Engineer: A phenylalanine sits on a loop in an otherwise largely helical site on our target, the HPt domain-containing protein from Rhizobiales bacterium UBA3134. The binder is a nanobody, numbered sequentially rather than by an antibody scheme.

The target is MEYSMIELDVLDRNTFGDRQLRDEVLGLFRQQSLELMARLEATTSATDWKISAHKLKGSALGIGAQTVAQLAAQVEQAFFSDNLSSRDAALAPLRRAVEATNREISGLLA

The starting binder is DVQLQESGGGLVQAGGSLRLSCAASGSDERIKLVGWWRQAPGKEREFVARIKNSKKITLADSVKGRFTISIDSAENTLALQMNRLKPEDTAVYYCFAFDFRIYWGQGTQVTVSS

Predicted starting complex, target first:
Amino acid sequence: MEYSMIELDVLDRNTFGDRQLRDEVLGLFRQQSLELMARLEATTSATDWKISAHKLKGSALGIGAQTVAQLAAQVEQAFFSDNLSSRDAALAPLRRAVEATNREISGLLA
Amino acid sequence: DVQLQESGGGLVQAGGSLRLSCAASGSDERIKLVGWWRQAPGKEREFVARIKNSKKITLADSVKGRFTISIDSAENTLALQMNRLKPEDTAVYYCFAFDFRIYWGQGTQVTVSS
Repeated sequence: MEYSMIELDVLDRNTFGDRQLRDEVLGLFRQQSLELMARLEATTSATDWKISAHKLKGSALGIGAQTVAQLAAQVEQAFFSDNLSSRDAALAPLRRAVEATNREISGLLA
Repeated sequence: DVQLQESGGGLVQAGGSLRLSCAASGSDERIKLVGWWRQAPGKEREFVARIKNSKKITLADSVKGRFTISIDSAENTLALQMNRLKPEDTAVYYCFAFDFRIYWGQGTQVTVSS
């Protein structure tokens, strides 16, 4: 089975080869990445925008989700906009990457 | 970012007790998973005990009945009470936390002499 969104070598290093810990961390990422996306979509604060993007970037790096990490870094550096359409457009690539990553996690945990 | 600091390791005779502590700082969120892993020389790091969602405690079979894990919320510390220690418990003990990222402490040495 091929998993292109997650670099499993990174995850294995960060969990020291503990398969049960690996699976728990993947499950927590799946849940928490959706929480962070919801915060980004709902926030009224430039501070919360930056913090949420930064947390998602770090969480993604920890499991080897390179595409999510790169897109979260771009969102972290972007201006927080008063315009909801502009914010939705800025988040769309990141949302798609999170969804694709979480789909692969669900396959790994099945 | 979370910072983890272990303390309480040392040298103890078989049958003795030690209490490890892990102070956590820097978190503005409820930490979802905390626990202890250990690594003996030449072996892979292995699970000892964890608390999930501040409620669900799991212990490795090898330490059940001897070790107790707890959280002091007021002090924001994770503790491992280790009783009836055996030489095979000799290892570096690592504190673990998951709060959006993986955090490991630096480790504290526990040595149990026969």

Analyst: That is the target's Phe16, which meets the binder's framework, while CDR3 lies across the neighbouring helices. All structures and binding outcomes here are computed, not measured.

Engineer: What does Phe98→Tyr do in the binder's CDR3? The phenylalanine rests against the target's Val25, Leu28 and Gln32.

Analyst: It gives a predicted gain and becomes the best design so far. Tyr98 keeps Val25 and Leu28, while Gln32 now hydrogen-bonds to the backbone of binder Phe100. The hydroxyl may suit this partly polar surface, though it has no clear partner in this pose.

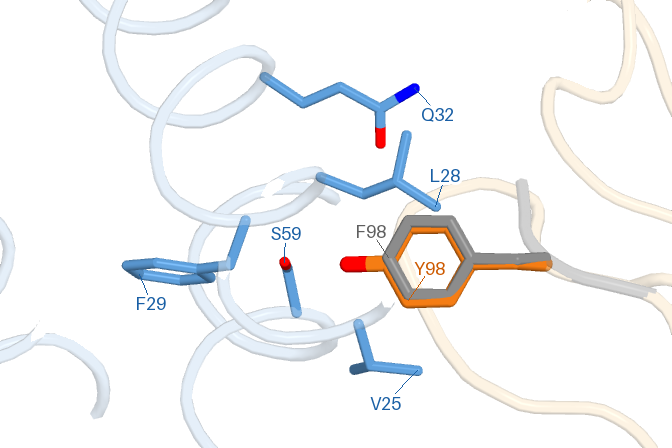
Phe98→Tyr near target Val25, Leu28, Phe29, Gln32 and Ser59, with the old side chain gray, the new one orange and the target's residues blue. Each close-up shows one of several predicted models, with close polar atoms joined by dashes; only those that persist from model to model count as bonds in the text.

Engineer: And Lys56→Asp in CDR2, where the lysine has no lasting contact with the target?

Analyst: The prediction is essentially unchanged, so lysine stays. Aspartate finds no partner either, which probably explains why reversing the charge matters so little.

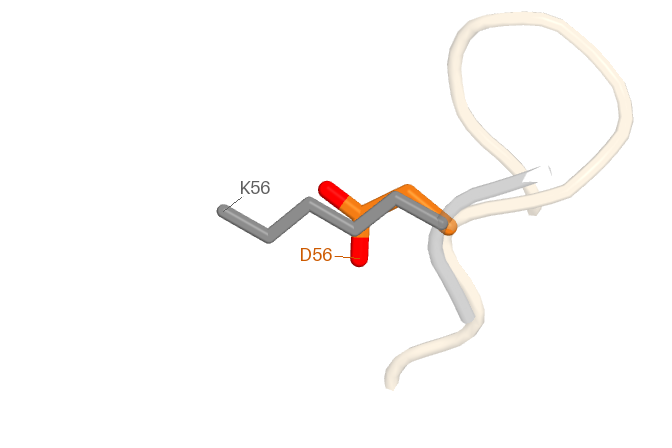
Lys56→Asp, with no target residue near enough to draw.

Engineer: CDR3's Phe96 leans on the target's Leu21. What about Phe96→Leu?

Analyst: A large predicted loss. Leucine still reaches Leu21, but binder Glu29 loses its salt bridges to target Arg39 and Lys55, and binder Leu33 leaves Leu28. The phenyl ring may set how the whole binder sits.

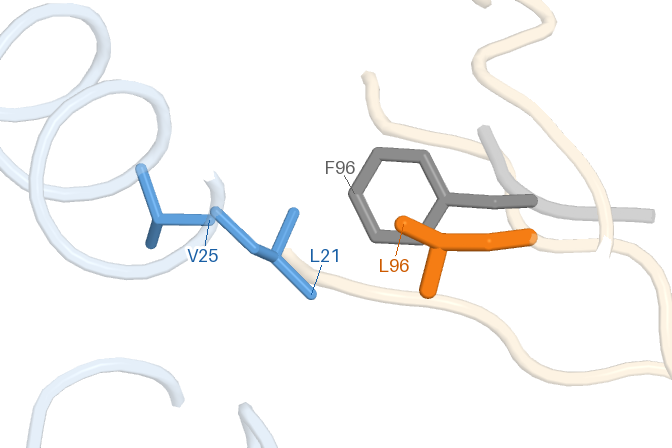
Phe96→Leu beside target Leu21 and Val25.

Engineer: How does Ile102→Tyr fare? That CDR3 isoleucine touches the target's Asn14 and Val25.

Analyst: The predicted loss is large. Tyrosine adds contact with Thr15 and a hydrogen bond to Gly62's backbone, yet binder Trp104 loses its bond to Asn14's backbone, and Leu33 slips off Leu28. The rigid ring may displace more useful contacts than it adds.

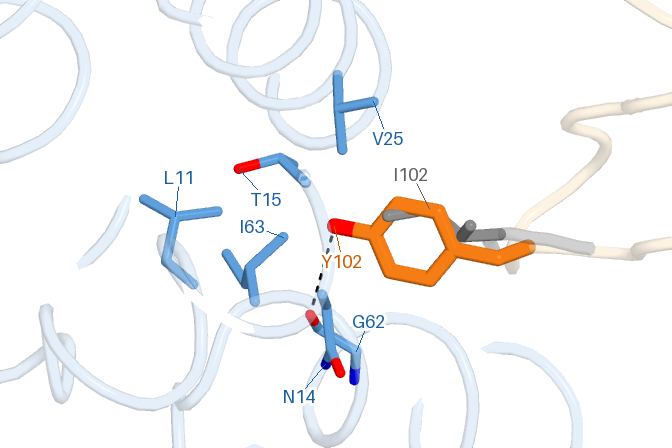
Ile102→Tyr among target Leu11, Asn14, Thr15, Val25, Gly62 and Ile63.

Engineer: In CDR1, Leu33 lies against the target's Glu24 and Leu28. What happens with Leu33→Pro?

Analyst: That mutant shows a large predicted loss. Proline holds no stable target contact, and new CDR3 hydrogen bonds to Ser59 don't compensate. Losing leucine's hydrophobic packing is a likely cause, and proline may also distort the backbone.

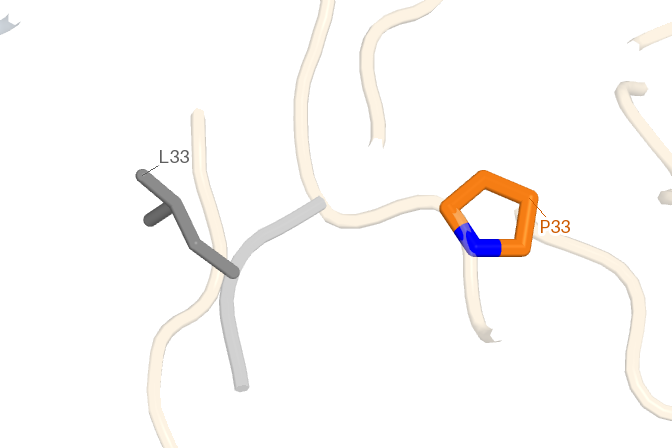
Leu33→Pro, with the old binder overlaid on the new pose and no target residue near enough to draw.

Engineer: CDR2's Arg50 forms a salt bridge with the target's Glu24. What does Arg50→Gln do?

Analyst: Predicted binding stays about level, and arginine is kept. Glutamine hydrogen-bonds to the same glutamate, so a neutral polar partner seems sufficient.

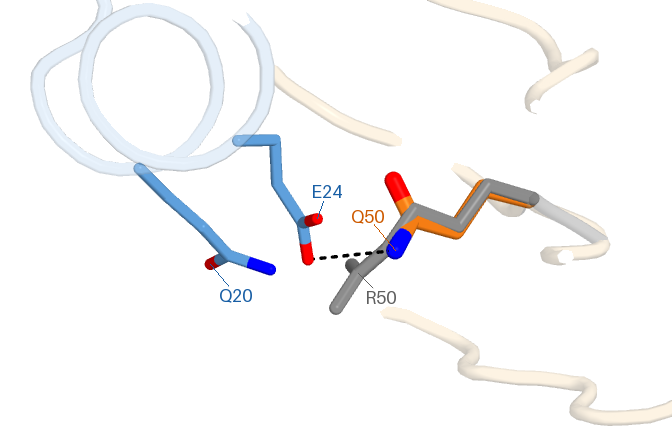
Arg50→Gln near target Gln20 and Glu24.

Engineer: What about Phe100→Ala? This CDR3 ring covers the target's Gln32, Leu36 and Lys55, and its backbone bonds to Gln32 and Ser59.

Analyst: It brings a large predicted loss. Alanine retains only the backbone bond to Ser59, and binder Glu29 parts from Arg39. A methyl group presumably cannot cover the nonpolar stretches of those long target side chains.

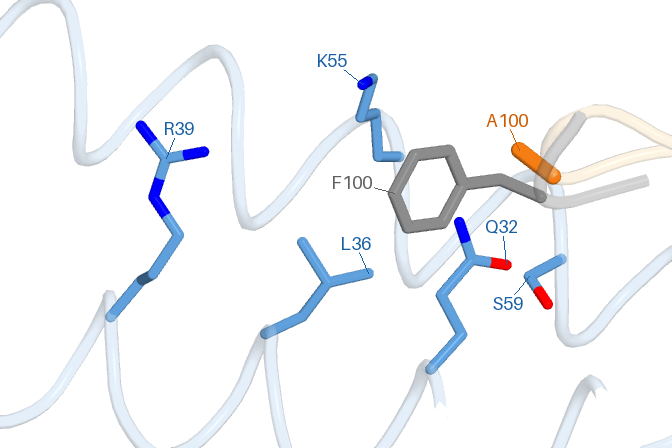
Phe100→Ala near target Gln32, Leu36, Arg39, Lys55 and Ser59.

Engineer: And Leu33→Ala, at the CDR1 leucine touching target Glu24 and Leu28?

Analyst: A large loss is predicted. The mutant has no reliable pose, so its contacts can't be read. Alongside proline, it suggests that the leucine side chain itself matters.

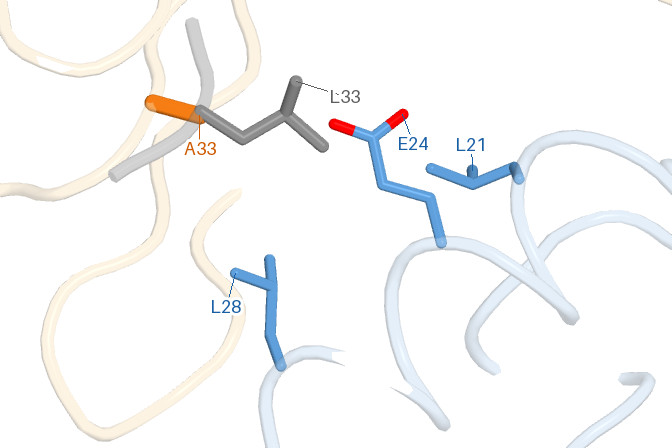
Leu33→Ala near target Leu21, Glu24 and Leu28.

Engineer: Take Phe100→Tyr with Ile102→Met. The phenylalanine meets target Gln32, Leu36, Lys55 and Ser59, and the isoleucine meets Asn14 and Val25.

Analyst: Together they yield a predicted gain, and both enter the best design so far. Tyr100 keeps Gln32, Lys55 and the Ser59 bond but leaves Leu36, while Met102 adds Thr15. In CDR1, Lys32 now hydrogen-bonds to target Gln32 and Glu29 nestles against Lys55. Flexible methionine may fit where a ring did not, but neither edit can be credited alone.

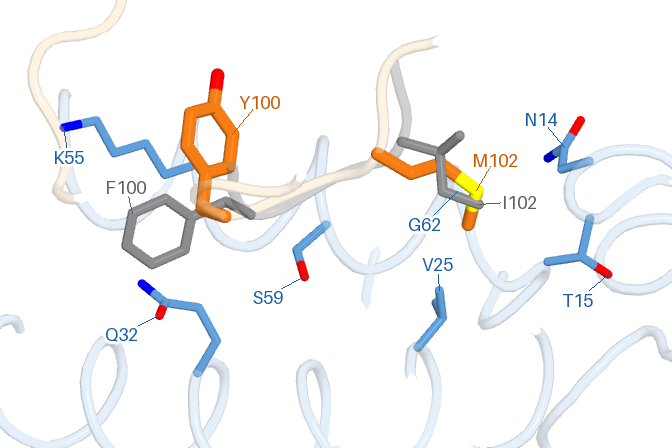
Phe100→Tyr and Ile102→Met among target Asn14, Thr15, Val25, Gln32, Lys55, Ser59 and Gly62.

Engineer: What about Phe96→Tyr with Tyr100→Gln? Phe96 contacts target Leu21, and Tyr100 contacts Gln32, Lys55 and Ser59.

Analyst: The pair produces a large predicted loss, with no dependable pose. A hydroxyl beside hydrophobic Leu21 could be costly, as could removing the ring at 100, but the effects can't be separated.

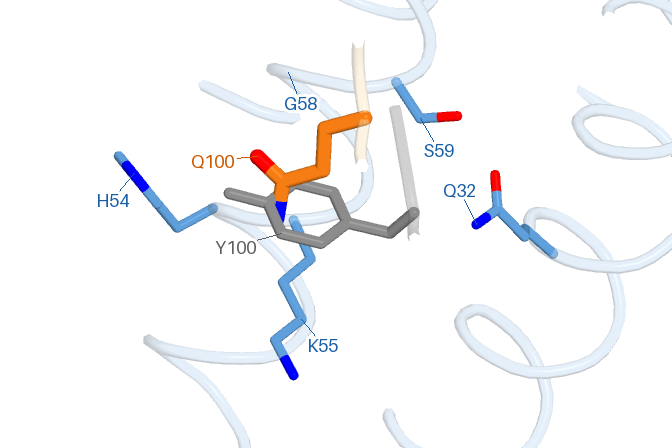
Tyr100→Gln near target Gln32, His54, Lys55, Gly58 and Ser59.

Engineer: Tyr98 now rests on the target's Leu28. What does Tyr98→Phe do in this background?

Analyst: Reverting causes a large predicted loss. Phenylalanine touches Val25 and Leu28, but the salt bridges from binder Asp28 to Lys55 and Glu29 to Arg39 disappear. The hydroxyl seems to influence the wider pose, though the contacts don't show how.

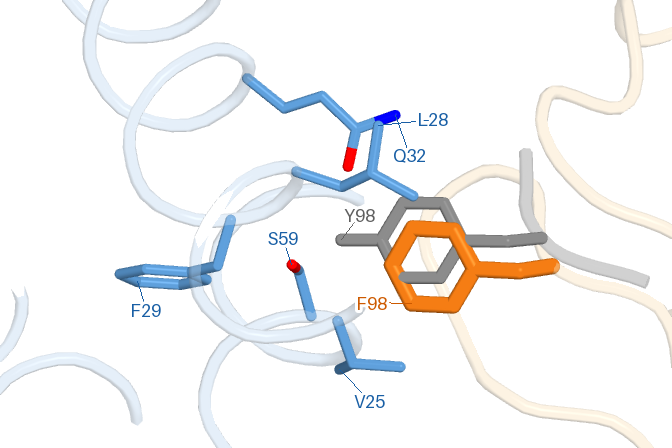
Tyr98→Phe near target Val25, Leu28, Phe29, Gln32 and Ser59.

Engineer: And Lys32→His in CDR1? The lysine lies on target Leu28 and hydrogen-bonds to Gln32.

Analyst: That is a predicted loss, so lysine stays. Histidine keeps those interactions, though binder Glu29 no longer lies as snugly against Lys55. Lysine's charge may suit nearby target Glu35, but the contacts offer little explanation.

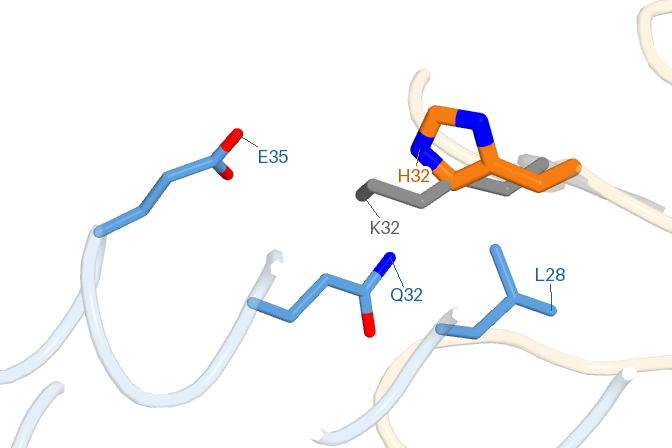
Lys32→His near target Leu28, Gln32 and Glu35.

Engineer: CDR3's Asp99 only grazes the target's Gln32. How does Asp99→Pro come out?

Analyst: As a predicted gain, making this the best design so far. Proline hardly touches Gln32 either, but binder Tyr98 now hydrogen-bonds to target Ser59, and binder Arg101 settles against that serine. Proline probably restrains the loop in a shape that presents its neighbours well.

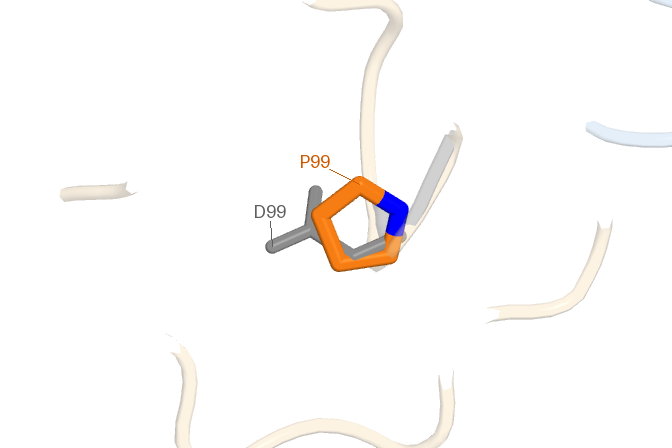
Asp99→Pro, with no target residue near enough to draw.

Engineer: What about Pro99→Ala with Arg101→Ser? The proline skims target Gln32, and the arginine lies over Gly58 and Ser59.

Analyst: A loss is predicted for the pair. Ala99 makes a backbone bond to Gln32, but Ser101 scarcely reaches Gly58, and the Asp28 bridge to Lys55 and Glu29 bridge to Arg39 break. A looser loop, reduced coverage or both could be responsible.

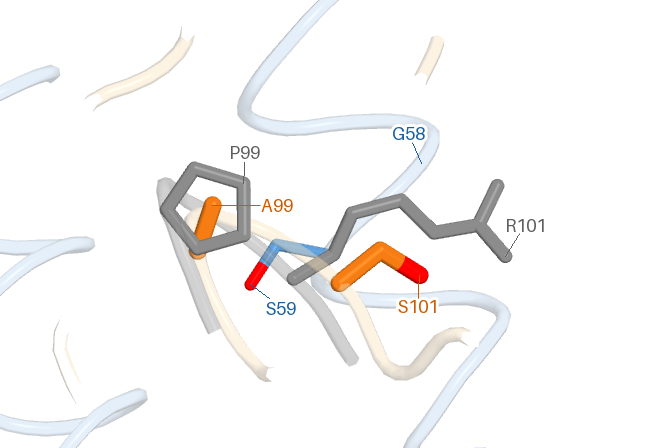
Arg101→Ser and Pro99→Ala, with target Gly58 and Ser59.

Engineer: And Leu33→Phe with Tyr100→Phe? The leucine touches target Glu24 and Leu28, and the tyrosine touches Gln32, Lys55 and Ser59.

Analyst: This mutant suffers a large predicted loss. Phe33 makes no lasting contact, Phe100 trades Gln32 for Leu36, and the same CDR1 salt bridges go. Poor fit at 33 would agree with the other edits there, but the change at 100 may contribute.

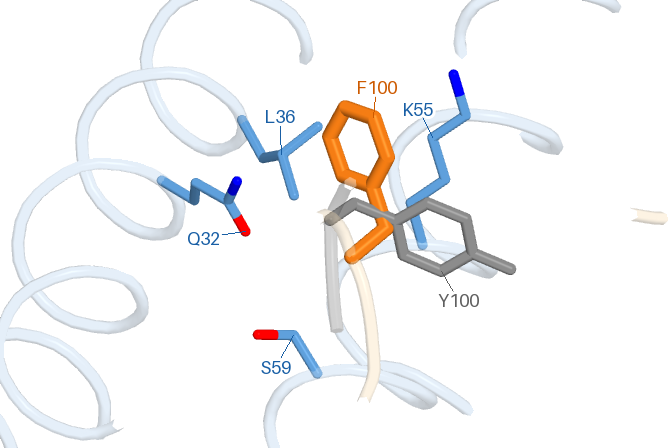
Tyr100→Phe near target Gln32, Leu36, Lys55 and Ser59.

Engineer: What does Tyr98→Asn do, given that the tyrosine contacts target Leu28 and bonds to Ser59?

Analyst: The result is a large predicted loss. Asparagine still touches Leu28 but lacks the Ser59 bond, and binder Lys32 and Tyr100 lose their hold on Gln32. Considering phenylalanine too, this position appears to need both the ring's reach and its polar tip.

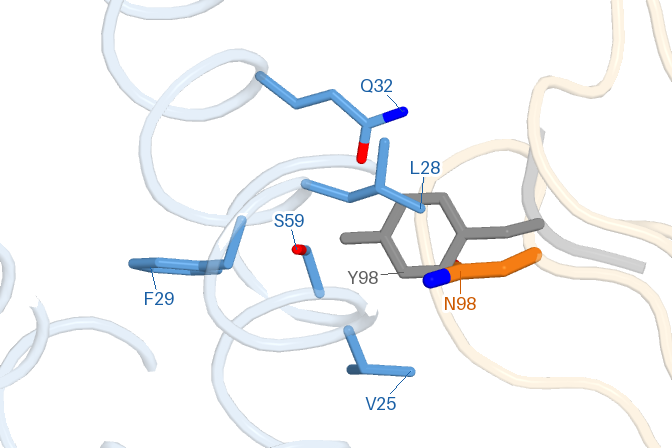
Tyr98→Asn near target Val25, Leu28, Phe29, Gln32 and Ser59.

Engineer: How about Phe96→Trp with Pro99→Thr? Phe96 sits on target Leu21, and Pro99 just brushes Gln32.

Analyst: They give a large predicted loss. Trp96 adds Phe16, Val25 and a bond to Asn14's backbone, while Thr99 has no stable contact. Binder Asp28 loses its bridge to Lys55, and Glu29 its bridge to Arg39. The larger ring may tilt the binder, or the loop may relax without proline.

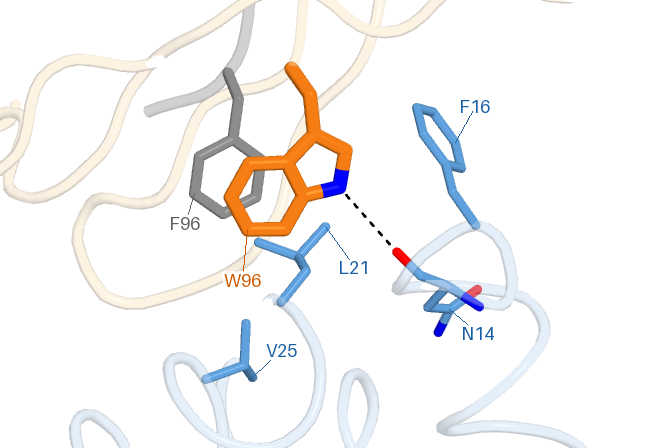
Phe96→Trp among target Asn14, Phe16, Leu21 and Val25.

Engineer: And Tyr100→Leu alone, replacing the ring that lies on target Gln32 and Lys55 and whose backbone bonds to Ser59?

Analyst: The predicted loss is large. Leucine preserves those contacts and adds Leu36, but the hydrogen bonds from binder Lys32 to Gln32 and Tyr98 to Ser59 vanish. A flat ring may support the neighbouring contacts better than a branched chain.

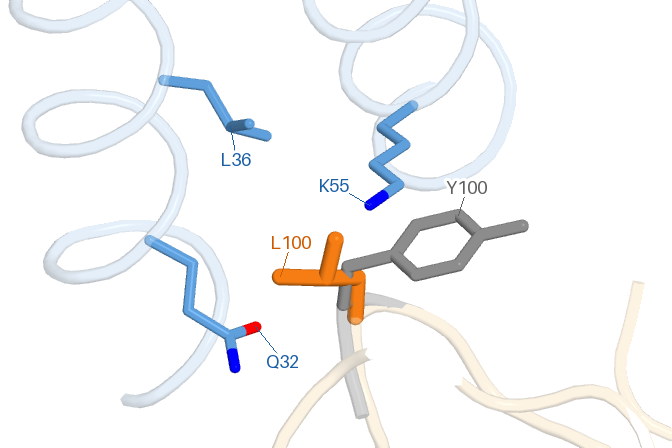
Tyr100→Leu near target Gln32, Leu36 and Lys55.

Engineer: Which design is best overall?

Analyst: The one carrying Phe98→Tyr, Asp99→Pro, Phe100→Tyr and Ile102→Met. It shows a large predicted gain over the start, with a confidently modelled interface.

Its sequence is DVQLQESGGGLVQAGGSLRLSCAASGSDERIKLVGWWRQAPGKEREFVARIKNSKKITLADSVKGRFTISIDSAENTLALQMNRLKPEDTAVYYCFAYPYRMYWGQGTQVTVSS

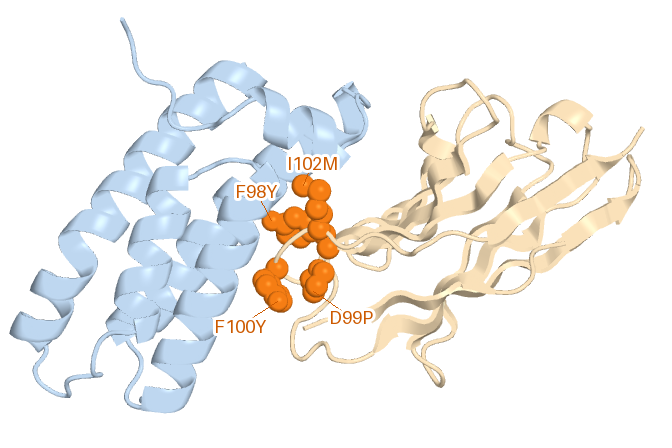
The final complex, with the target pale blue, the binder pale orange and the side chains that differ from the start as orange spheres.

Engineer: So what does this target want from a binder?

Analyst: The predictions favor well-fitted hydrophobic side chains at the centre: binder Phe96 on target Leu21, and Leu33 on Leu28. In CDR3 they favor Tyr98 reaching Ser59, a loop-restraining Pro99, and an aromatic ring at 100 over Gln32 and Lys55. Met102 near Val25 and Arg101 over Gly58 belong to that arrangement, though neither was varied alone in that form.

Around this core, the favored design keeps acidic Asp28 and Glu29 facing the target's basic Lys55 and Arg39, Lys32 bonding to Gln32, and framework Trp37 and Trp104 covering the patch around Leu21 and Phe16. Positions 50 and 56 tolerate the edits tried.

The predictions argue against shrinking 33, 96 or 100, dropping either the ring or the hydroxyl at 98, and putting tyrosine at 102. Extra local contacts are no advantage in these models when they come at the expense of the rest of the interface.